# Reading a nanobody against a Synechococcus secreted protein, edit by edit

The target is a putative conserved secreted protein from unclassified Synechococcus.

Target sequence: MKLTPLLSALLLSAAPVVADDFLYLKCDTKIKYNMISPYPEEGEKDHVIYYEVDLKNKILTDLAYIDETYEVKIENGVIFQTSEDYDEEKMLTETMTTEISFDPPGRIVSRASAKSVDNSFEYTAELRGVCETSNTGYEAE

Starting nanobody, numbered straight along the chain: QVQLVETGGGLVQPGGSLRLSCTASGFIFDINIMTWYRQAPGKQRELVAVINPGGNYTNYTDSVRGRFTISRDNTKNMVYLQMNSLKPEDTAVYYCNVLTLKSWGQGTQVTVSS

Co-folded model of the target and the binder:
């Protein structure tokens, strides 16, 4: 599934006036990763994630990965994201689930895995943290 | 935003050596699996080498095993590919990548020709 074809979203934002409803979140998180195969390894790191949420179109974007966007469900102030994707070039199946409380702002939990089709490689990560609303803009590093 | 910048390519004679560098930014480098891929003209991009977050496990495609060495410096957010005993078949654009990243940098051209 390709969720990034609309870098021309700037052209769409010049389209007829609609209520554009963007939410920006800064999430202070801890990521725990686990490389399961071929070489067992685990570790953890603190990380800050900046998200853009297009509330009208229900699209979540991690601003570090601007070309990778996700359709989400939004219910009772919580964002739910689930995806499964196959990268043909890398022969890799990727899954991700994310829950973010934003009204009121609160916890984030995300779980991701990447697994090769021949089962020679498997990597998982779990991210937990707290989000708050933030100013627009992404501070590039 | 994630950036991956490959440098160190060039023209070299068969049997020669090159060292490629990849500068990474915009993501948590030291918890990610890093890779080198290459793409020869008219061919699909292929995995060349992989290195775990800790830097103590590496693996290689068979055609480069024993000749190429991947390494990383987590304090500088850099990945390297030392290429020795180069052959004309190694001619390609070389890319570093995070295993799960779907976009690619510009790459660096390596040409092995007499």
């Amino acid at each position: 599934m390709k969720l990034t074809p609309l870098l021309s979203a700037l052209l769409l934002s010049a389209a007829p006036v609609v209520a554009d409803d963007f939410l920006y979140l800064k999430c202070d998180t801890k990521i725990k990763y686990n490389m399961i195969s071929p070489y067992p390894e685990e570790g953890e790191k603190d990380h800050v994630i900046y998200y853009e949420v297009d509330l009208k179109n229900k699209i979540l974007t991690d601003l570090a990965y601007i070309d990778e966007t996700y359709e989400v469900k939004i219910e009772n102030g919580v964002i739910f994201q689930t995806s499964e994707d196959y990268d043909e070039e890398k022969m890799l199946t990727e899954t991700m689930t994310t829950e973010i409380s934003f009204d009121p702002p609160g916890r984030i939990v995300s779980r991701a895995s990447a697994k090769s089709v021949d089962n020679s490689f498997e990597y998982t990560a779990e991210l937990r943290g707290v989000c708050e609303t933030s100013n627009t803009g992404y501070e590039a590093e | 935003q994630v950036q991956l910048v490959e440098t160190g390519g060039g023209l070299v004679q068969p049997g020669g050596s090159l060292r490629l560098s990849c500068t990474a930014s915009g993501f948590i480098f030291d918890i990610n699996i890093m890779t080198w891929y290459r793409q020869a003209p008219g061919k699909q991009r292929e995995l060349v080498a992989v290195i775990n977050p800790g830097g103590n496990y590496t693996n290689y495609t068979d055609s480069v095993r024993g000749r190429f060495t991947i390494s990383r410096d987590n304090t500088k957010n850099m990945v390297y590919l030392q290429m020795n005993s180069l052959k004309p078949e190694d001619t390609a654009v070389y890319y570093c990548n995070v295993l799960t990243l779907k976009s690619w940098g510009q790459g660096t051209q390596v040409t092995v020709s007499s």

Every structure here is a model and every verdict on binding is a computed score; nothing has been measured at the bench.

## The first and third loops

We begin with I28L+L99Q+L101E. In the starting design, I28 in the first loop packs against the target's I31, K45 and H47. In the third loop, L99 lies against the target's L92 and F121, while L101 touches its Y65. Both third-loop leucines also make backbone H-bonds to the target's K90.

Computed binding goes up, so this variant becomes the parent. L28 keeps K45 and H47 but gives up the target's I31. Q99 keeps F121 and loses L92; E101 loses Y65. Both backbone H-bonds to K90 survive. A plausible inference is that an acidic E101 suits the neighborhood of a positively charged lysine, but three edits arrive together and none can claim the gain alone.

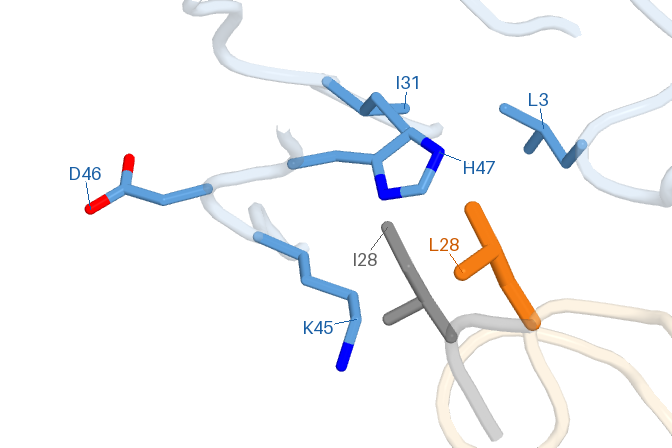
Close-up of I28L near the target's I31, K45 and H47, with the old side chain in gray, the new one in orange and the target's residues in blue. These views use one predicted model apiece and draw its polar contacts as dashes; the discussion ignores those that don't recur across predictions.

Next comes L28A+Y57F+T100K. In the parent, L28 covers the target's K45 and H47, Y57 in the second loop rests on its Y39, and T100 in the third loop touches its L92 and E94.

The calculation disfavors this one by a wide margin, and the parent stays. The model offers no placement reliable enough to read new contacts from. We can infer that alanine is too small to cover what L28 covers, yet the other two edits are equally open to suspicion. On paper, a lysine near E94 looks attractive; within this trio, it doesn't rescue the design.

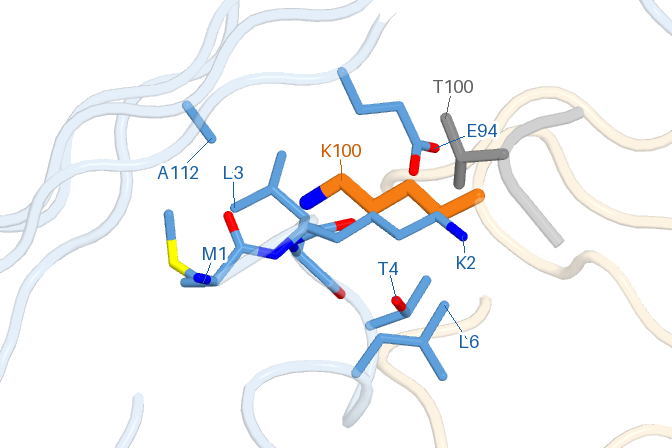
Close-up of T100K laid onto the earlier design's pose, with the target's E94 among the residues drawn.

Now L28M+D30E+Y57F. L28 and Y57 do the jobs just described, and D30 forms a salt bridge with the target's K45.

This variant is far inferior by the score, so the parent is unchanged. Again the predicted pose is too uncertain to interpret. D30E preserves the negative charge, so charge alone doesn't account for the drop; the longer side chain may sit less well against K45. That is only an inference, because Y57F and a change at position 28 are present here as they were in the previous variant, and nothing separates them.

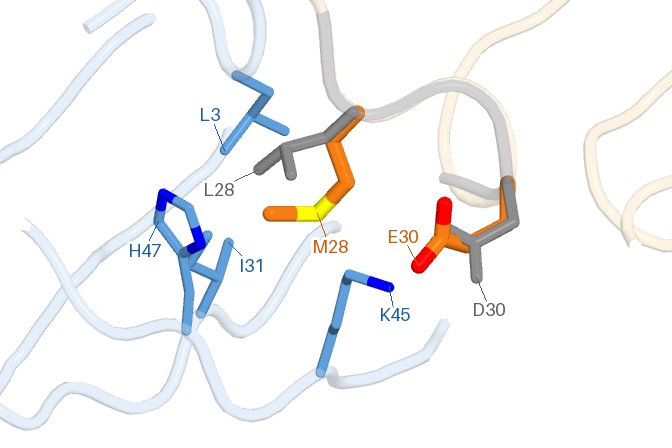
Close-up of L28M and D30E laid onto the earlier design's pose, near the target's I31, K45 and H47.

## The tip of the second loop

P53M is a single edit. The parent's P53 is a compact residue packed among the target's Y33, M35 and E41.

The edit is predicted to impair binding, and P53 stays. Interestingly, M53 keeps all three contacts and adds the target's Y123. What disappears is the backbone H-bond from the binder's I31 to that same Y123. The likely inference is that the larger, more flexible methionine gains surface at a neighbor's expense.

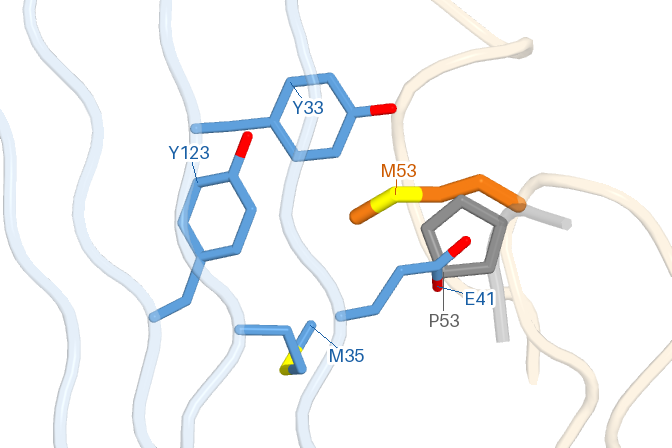
Close-up of P53M beside the target's Y33, M35, E41 and Y123.

One step along is G54S. Glycine has no side chain to offer, and G54 meets the target through a backbone H-bond to E41.

This edit is predicted to strengthen binding, and S54 joins the parent. The backbone H-bond to E41 remains, with no new side-chain contact listed, while the binder's Q1 lets go of the target's D67. The contacts therefore don't explain the gain. At most, we can infer that a small polar side chain is compatible with the space beside a charged glutamate.

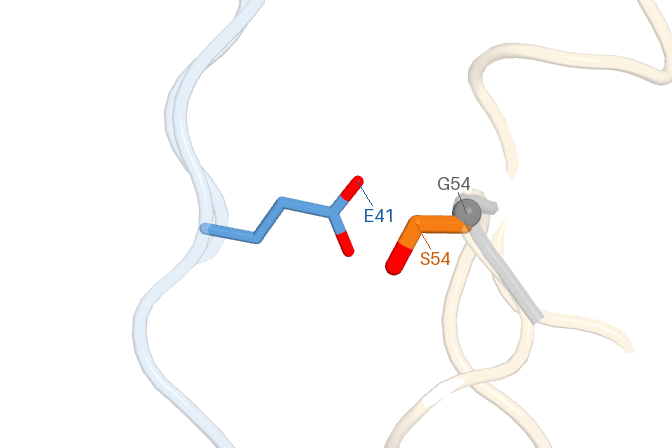
Close-up of G54S next to the target's E41.

N52R also concerns E41. The parent's N52 makes an H-bond to that target residue, and arginine would place a positive charge near a negative one. Would you take that trade?

The calculation comes down heavily against it, and N52 remains. No dependable pose emerges, so we can't say whether R52 ever reaches E41. Opposite charge is evidently not enough here; the sheer length of arginine is a reasonable suspect.

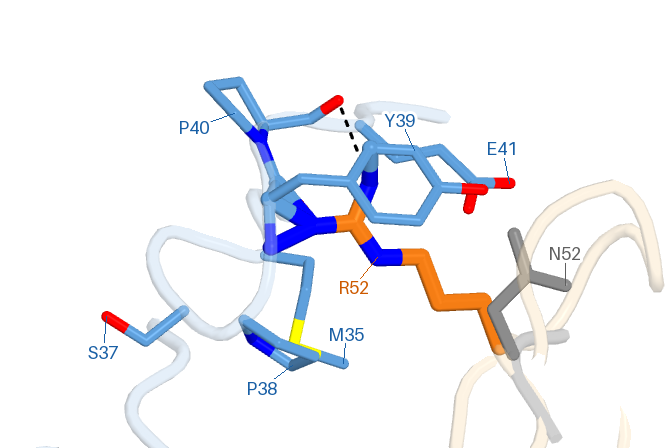
Close-up of N52R in the region of the target's M35, P38, Y39 and E41.

## Along the first loop

I33L swaps one hydrophobic side chain for another of the same size but different branching. The parent's I33 packs against the target's M35, P38 and F121.

Computed binding goes up, and L33 is carried forward. It touches the same three target residues as before, so the contact list doesn't reveal the source of the improvement. Leucine's shape may simply fill this greasy patch better, which is an inference rather than something the contacts show.

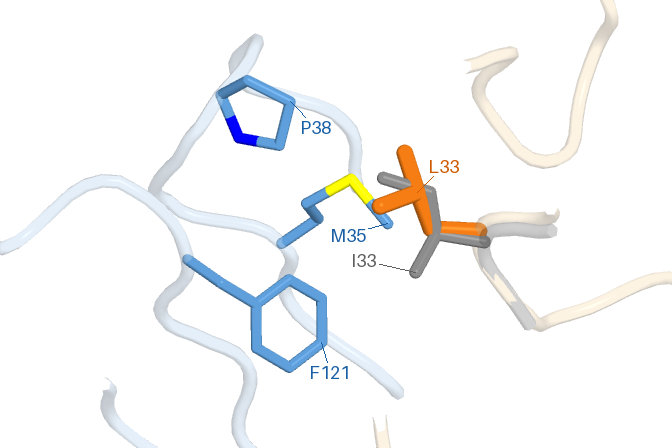
Close-up of I33L against the target's M35, P38 and F121.

With N32Y, we move to a residue at the margin. In the parent, N32 makes only glancing contact with the target's Y123.

The score hardly moves, so the parent is kept. Y32 now packs properly against Y123, one aromatic residue meeting another, yet no predicted benefit follows. The extra contact may be offset by a cost that the contacts don't show.

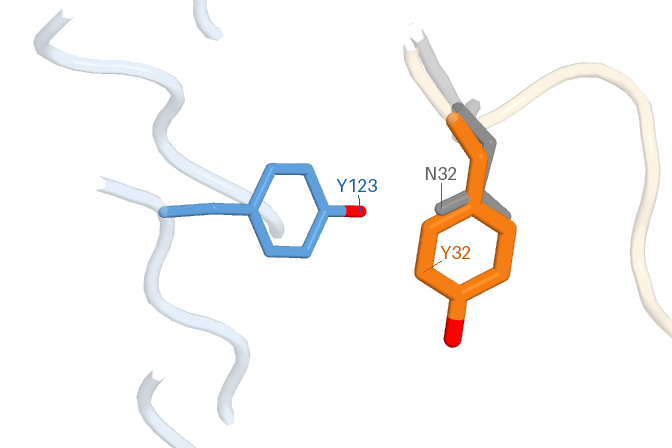
Close-up of N32Y beside the target's Y123.

G26I sits at the start of the first loop. The parent's G26 has a backbone H-bond to the target's Y65.

The edit is predicted to weaken binding, and glycine stays. I26 has little more than a brush with Y65, and its backbone H-bond is gone. The binder's F27 picks up the target's H47 and Y65, and L28 regains the target's I31, but N97 loses its H-bond to K90. The inference is that a bulky branched residue disturbs a spot where glycine fits, and the added greasy contacts don't make up for the lost H-bonds.

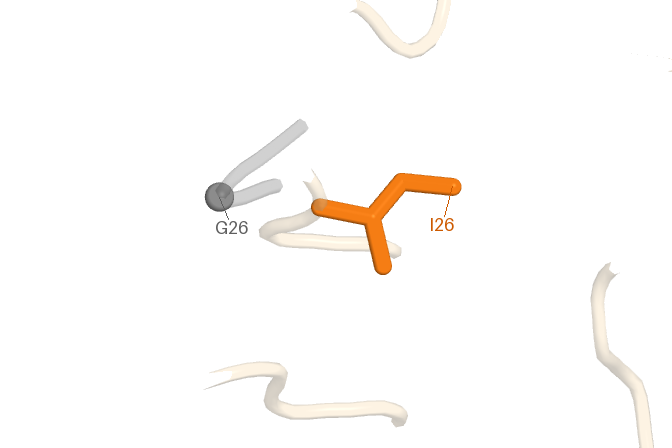
Close-up of G26I, where no target residue is close enough to be drawn.

I31P acts in the middle of the same loop. The parent's I31 packs against the target's Y33 and K45, and its backbone H-bonds to Y123.

This variant is inferior by the score, and by a large amount, so I31 stays. P31 keeps Y33 and the backbone H-bond to Y123 but loses K45. Elsewhere, S54 adds a side-chain H-bond to E41 and T100 reaches F121. These changes look too modest for so large a fall. Proline's rigid backbone may strain the loop, though that remains an inference.

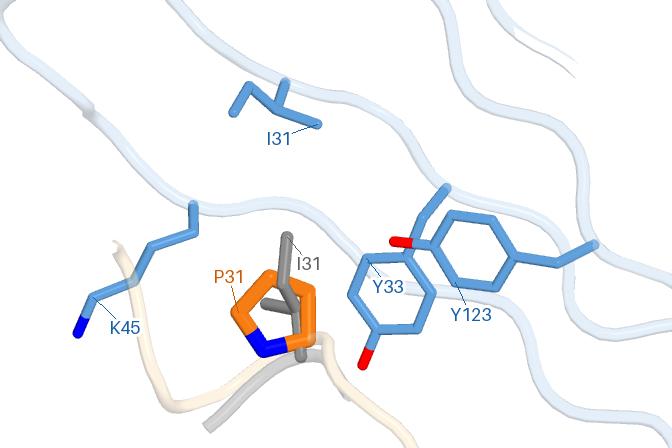
Close-up of I31P near the target's I31, Y33, K45 and Y123.

## The far side of the second loop

Y57N tests position 57 by itself. The parent's Y57 lays its aromatic ring on the target's P38 and Y39.

Binding is predicted to suffer, and the tyrosine is retained. N57 still touches Y39 but no longer P38, while T100 gains L92. Asparagine is smaller and has no ring, so the natural inference is that it covers this proline and tyrosine less well.

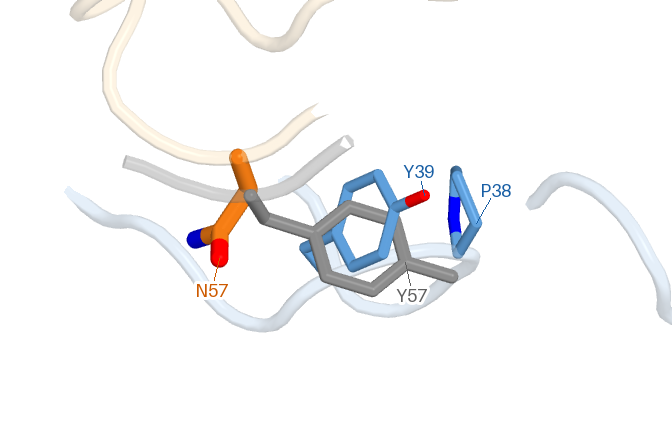
Close-up of Y57N beside the target's P38 and Y39.

N52L+Y57S+Q99D changes two loops at once. In the parent, N52 H-bonds to E41, Y57 covers P38 and Y39, and Q99 packs on F121 while its backbone H-bonds to K90.

Computed binding goes down steeply, and none of the three is adopted. L52 packs widely, on the target's M35, P38, Y39 and E41, but the H-bond to E41 from position 52 is gone. S57 scarcely reaches Y39. D99 keeps both of Q99's contacts. S54 and N59 gain contacts, while L28 loses K45 and P53 loses E41. Greater hydrophobic contact at position 52 evidently doesn't save the trio, and the blame can't be divided among the edits.

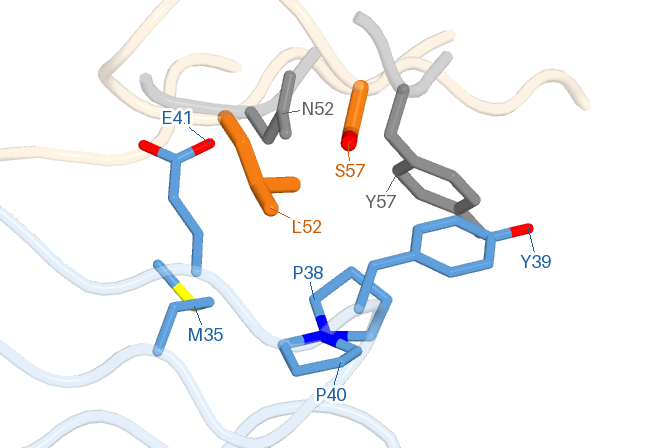
Close-up of N52L and Y57S around the target's M35, P38, Y39 and E41.

## Between the first and second loops

L33F returns to the greasy patch, where the parent's L33 packs on M35, P38 and F121. An aromatic ring there would face another on F121.

The calculation disfavors the edit, and leucine stays. F33 touches the same three target residues, and S54 and T100 each gain a contact. But the binder's I31 loses its backbone H-bond to Y123, and P53 loses Y33. We can infer that the bulkier ring fits locally while unsettling its neighbors.

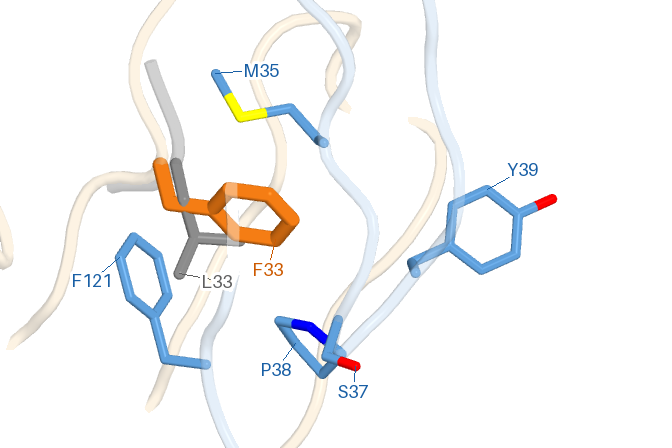
Close-up of L33F against the target's M35, P38 and F121.

N52K brings a positive charge back to position 52, this time on a lysine. The parent's N52 still holds its H-bond to E41.

The edit is predicted to impair binding severely, so asparagine stays. The model again fails to settle on a pose worth reading. Together with N52R, this suggests that a long, positively charged side chain is a poor fit here, even with a glutamate close by.

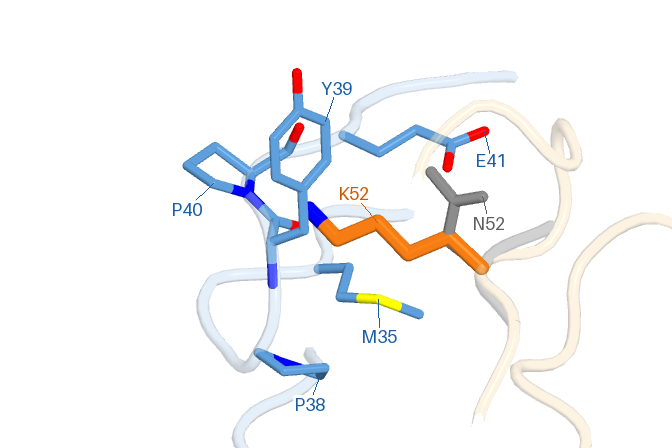
Close-up of N52K laid onto the earlier design's pose, near the target's M35, P38, Y39 and E41.

D30R+P53I+N97D touches all three loops. D30 has its salt bridge with K45, P53 packs among Y33, M35 and E41, and N97 H-bonds to K90.

This variant is much inferior by the score, and the parent holds. No trustworthy pose is available. The clearest chemical concern is D30R, which would set a positive charge against the target's positive K45. Still, the variant can't tell us how much each edit contributes.

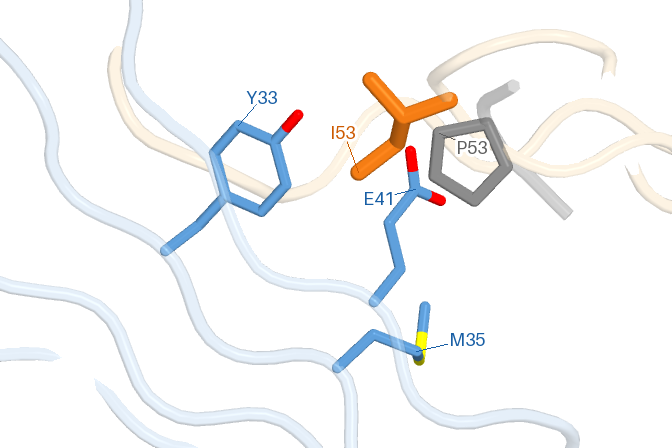
Close-up of P53I near the target's Y33, M35 and E41.

L33M+S54T+Y57L keeps position 33 hydrophobic, position 54 small and polar, and position 57 greasy but without its ring. The parent's residues touch M35, P38 and F121 from position 33, E41 from 54, and P38 and Y39 from 57.

Computed binding drops a long way, and the parent is unchanged. M33 keeps its three contacts. T54 adds packing and a side-chain H-bond to E41. L57 holds Y39 but loses P38, even as T58 and N59 gain backbone H-bonds to Y39. Losing the aromatic ring is a plausible cause, but not an isolated one.

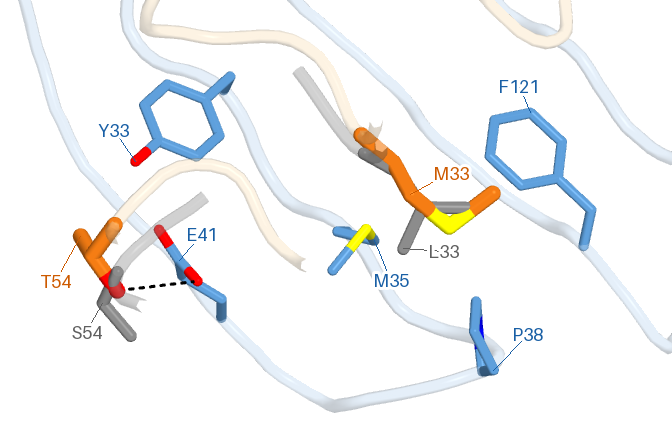
Close-up of L33M and S54T near the target's Y33, M35, P38, E41 and F121.

## Facing E41

S54R puts a long, positively charged side chain where the parent has a small serine, whose backbone H-bonds to E41.

The calculation rejects it by a wide margin, and S54 stays. There is no reliable pose to inspect. As at position 52, the attraction expected between opposite charges doesn't deliver; arginine's size is the likelier problem.

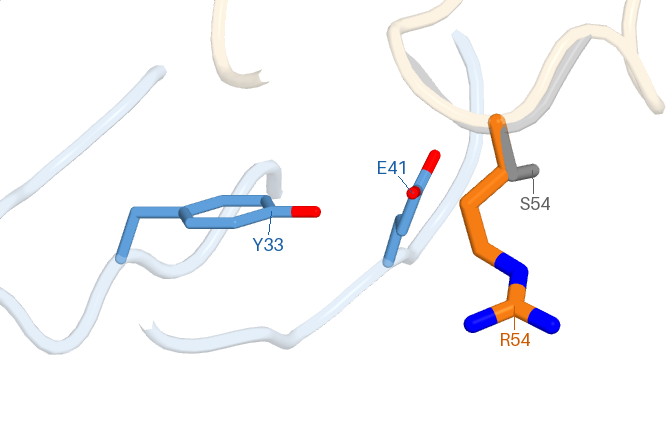
Close-up of S54R laid onto the earlier design's pose, with the target's Y33 and E41.

S54T tries the gentler change alone, starting from the same backbone H-bond to E41.

Predicted binding is essentially level, so the parent keeps its serine. T54 packs on E41, but the backbone H-bond is no longer seen. One contact may offset the other. The result also makes S54T an unlikely sole culprit in the earlier trio with L33M and Y57L.

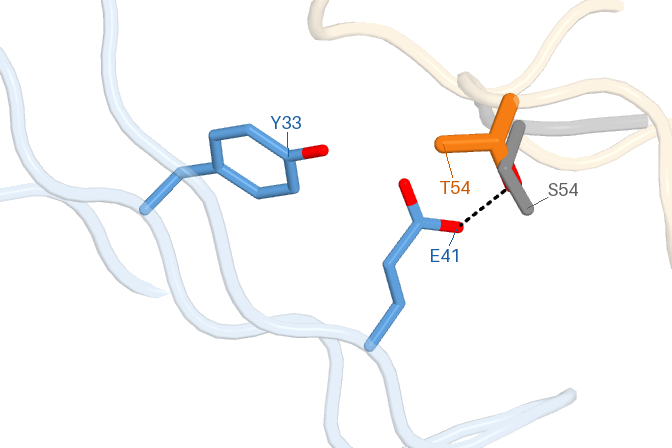
Close-up of S54T beside the target's Y33 and E41.

The best design overall is therefore the parent carrying I28L+L99Q+L101E+G54S+I33L, with computed binding far above the starting nanobody's.

Final nanobody: QVQLVETGGGLVQPGGSLRLSCTASGFLFDINLMTWYRQAPGKQRELVAVINPSGNYTNYTDSVRGRFTISRDNTKNMVYLQMNSLKPEDTAVYYCNVQTEKSWGQGTQVTVSS

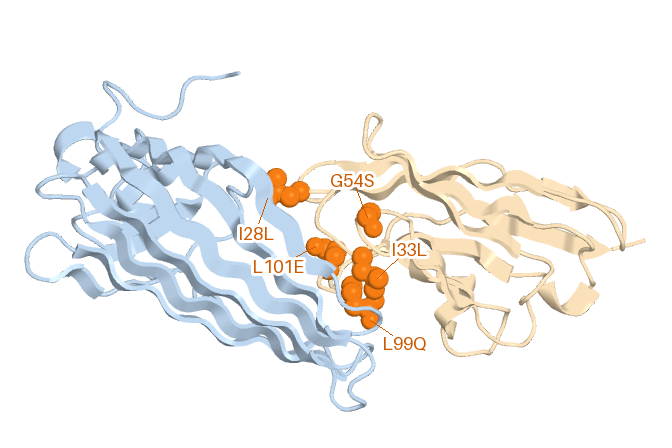
The whole final complex, with the target in pale blue, the binder in pale orange and the side chains that differ from the start as orange spheres.

## What this target wants from a binder

The predictions favor a compact hydrophobic residue at position 33, against the target's M35, P38 and F121. Leucine scores above isoleucine and phenylalanine; methionine was seen only in a losing trio.

Around E41, they favor restraint. Asparagine at 52 supplies an H-bond, and both long basic replacements fail badly. Position 54 accepts serine or threonine but not arginine. Proline at 53 outscores methionine, while isoleucine there remains unisolated.

At 57, keep the tyrosine over P38 and Y39. Asparagine alone is worse, and every combination that replaces this tyrosine also loses, though those losses are shared.

In the first loop, glycine at 26 and isoleucine at 31 are worth preserving. An acidic D30 suits the target's K45, but its replacements were tested only in company. Leucine at 28 belongs to a winning trio, so its own value is unproven.

In the third loop, backbone H-bonds to K90 recur, with Q99 and E101 arriving in that same trio. K102 pairs with the acidic D85, and R45, in the framework, with E89. These charge pairs make chemical sense, but neither position was varied.

Above all, avoid assuming that more contact or an opposite charge guarantees a better score: here, size and fit seem to matter just as much.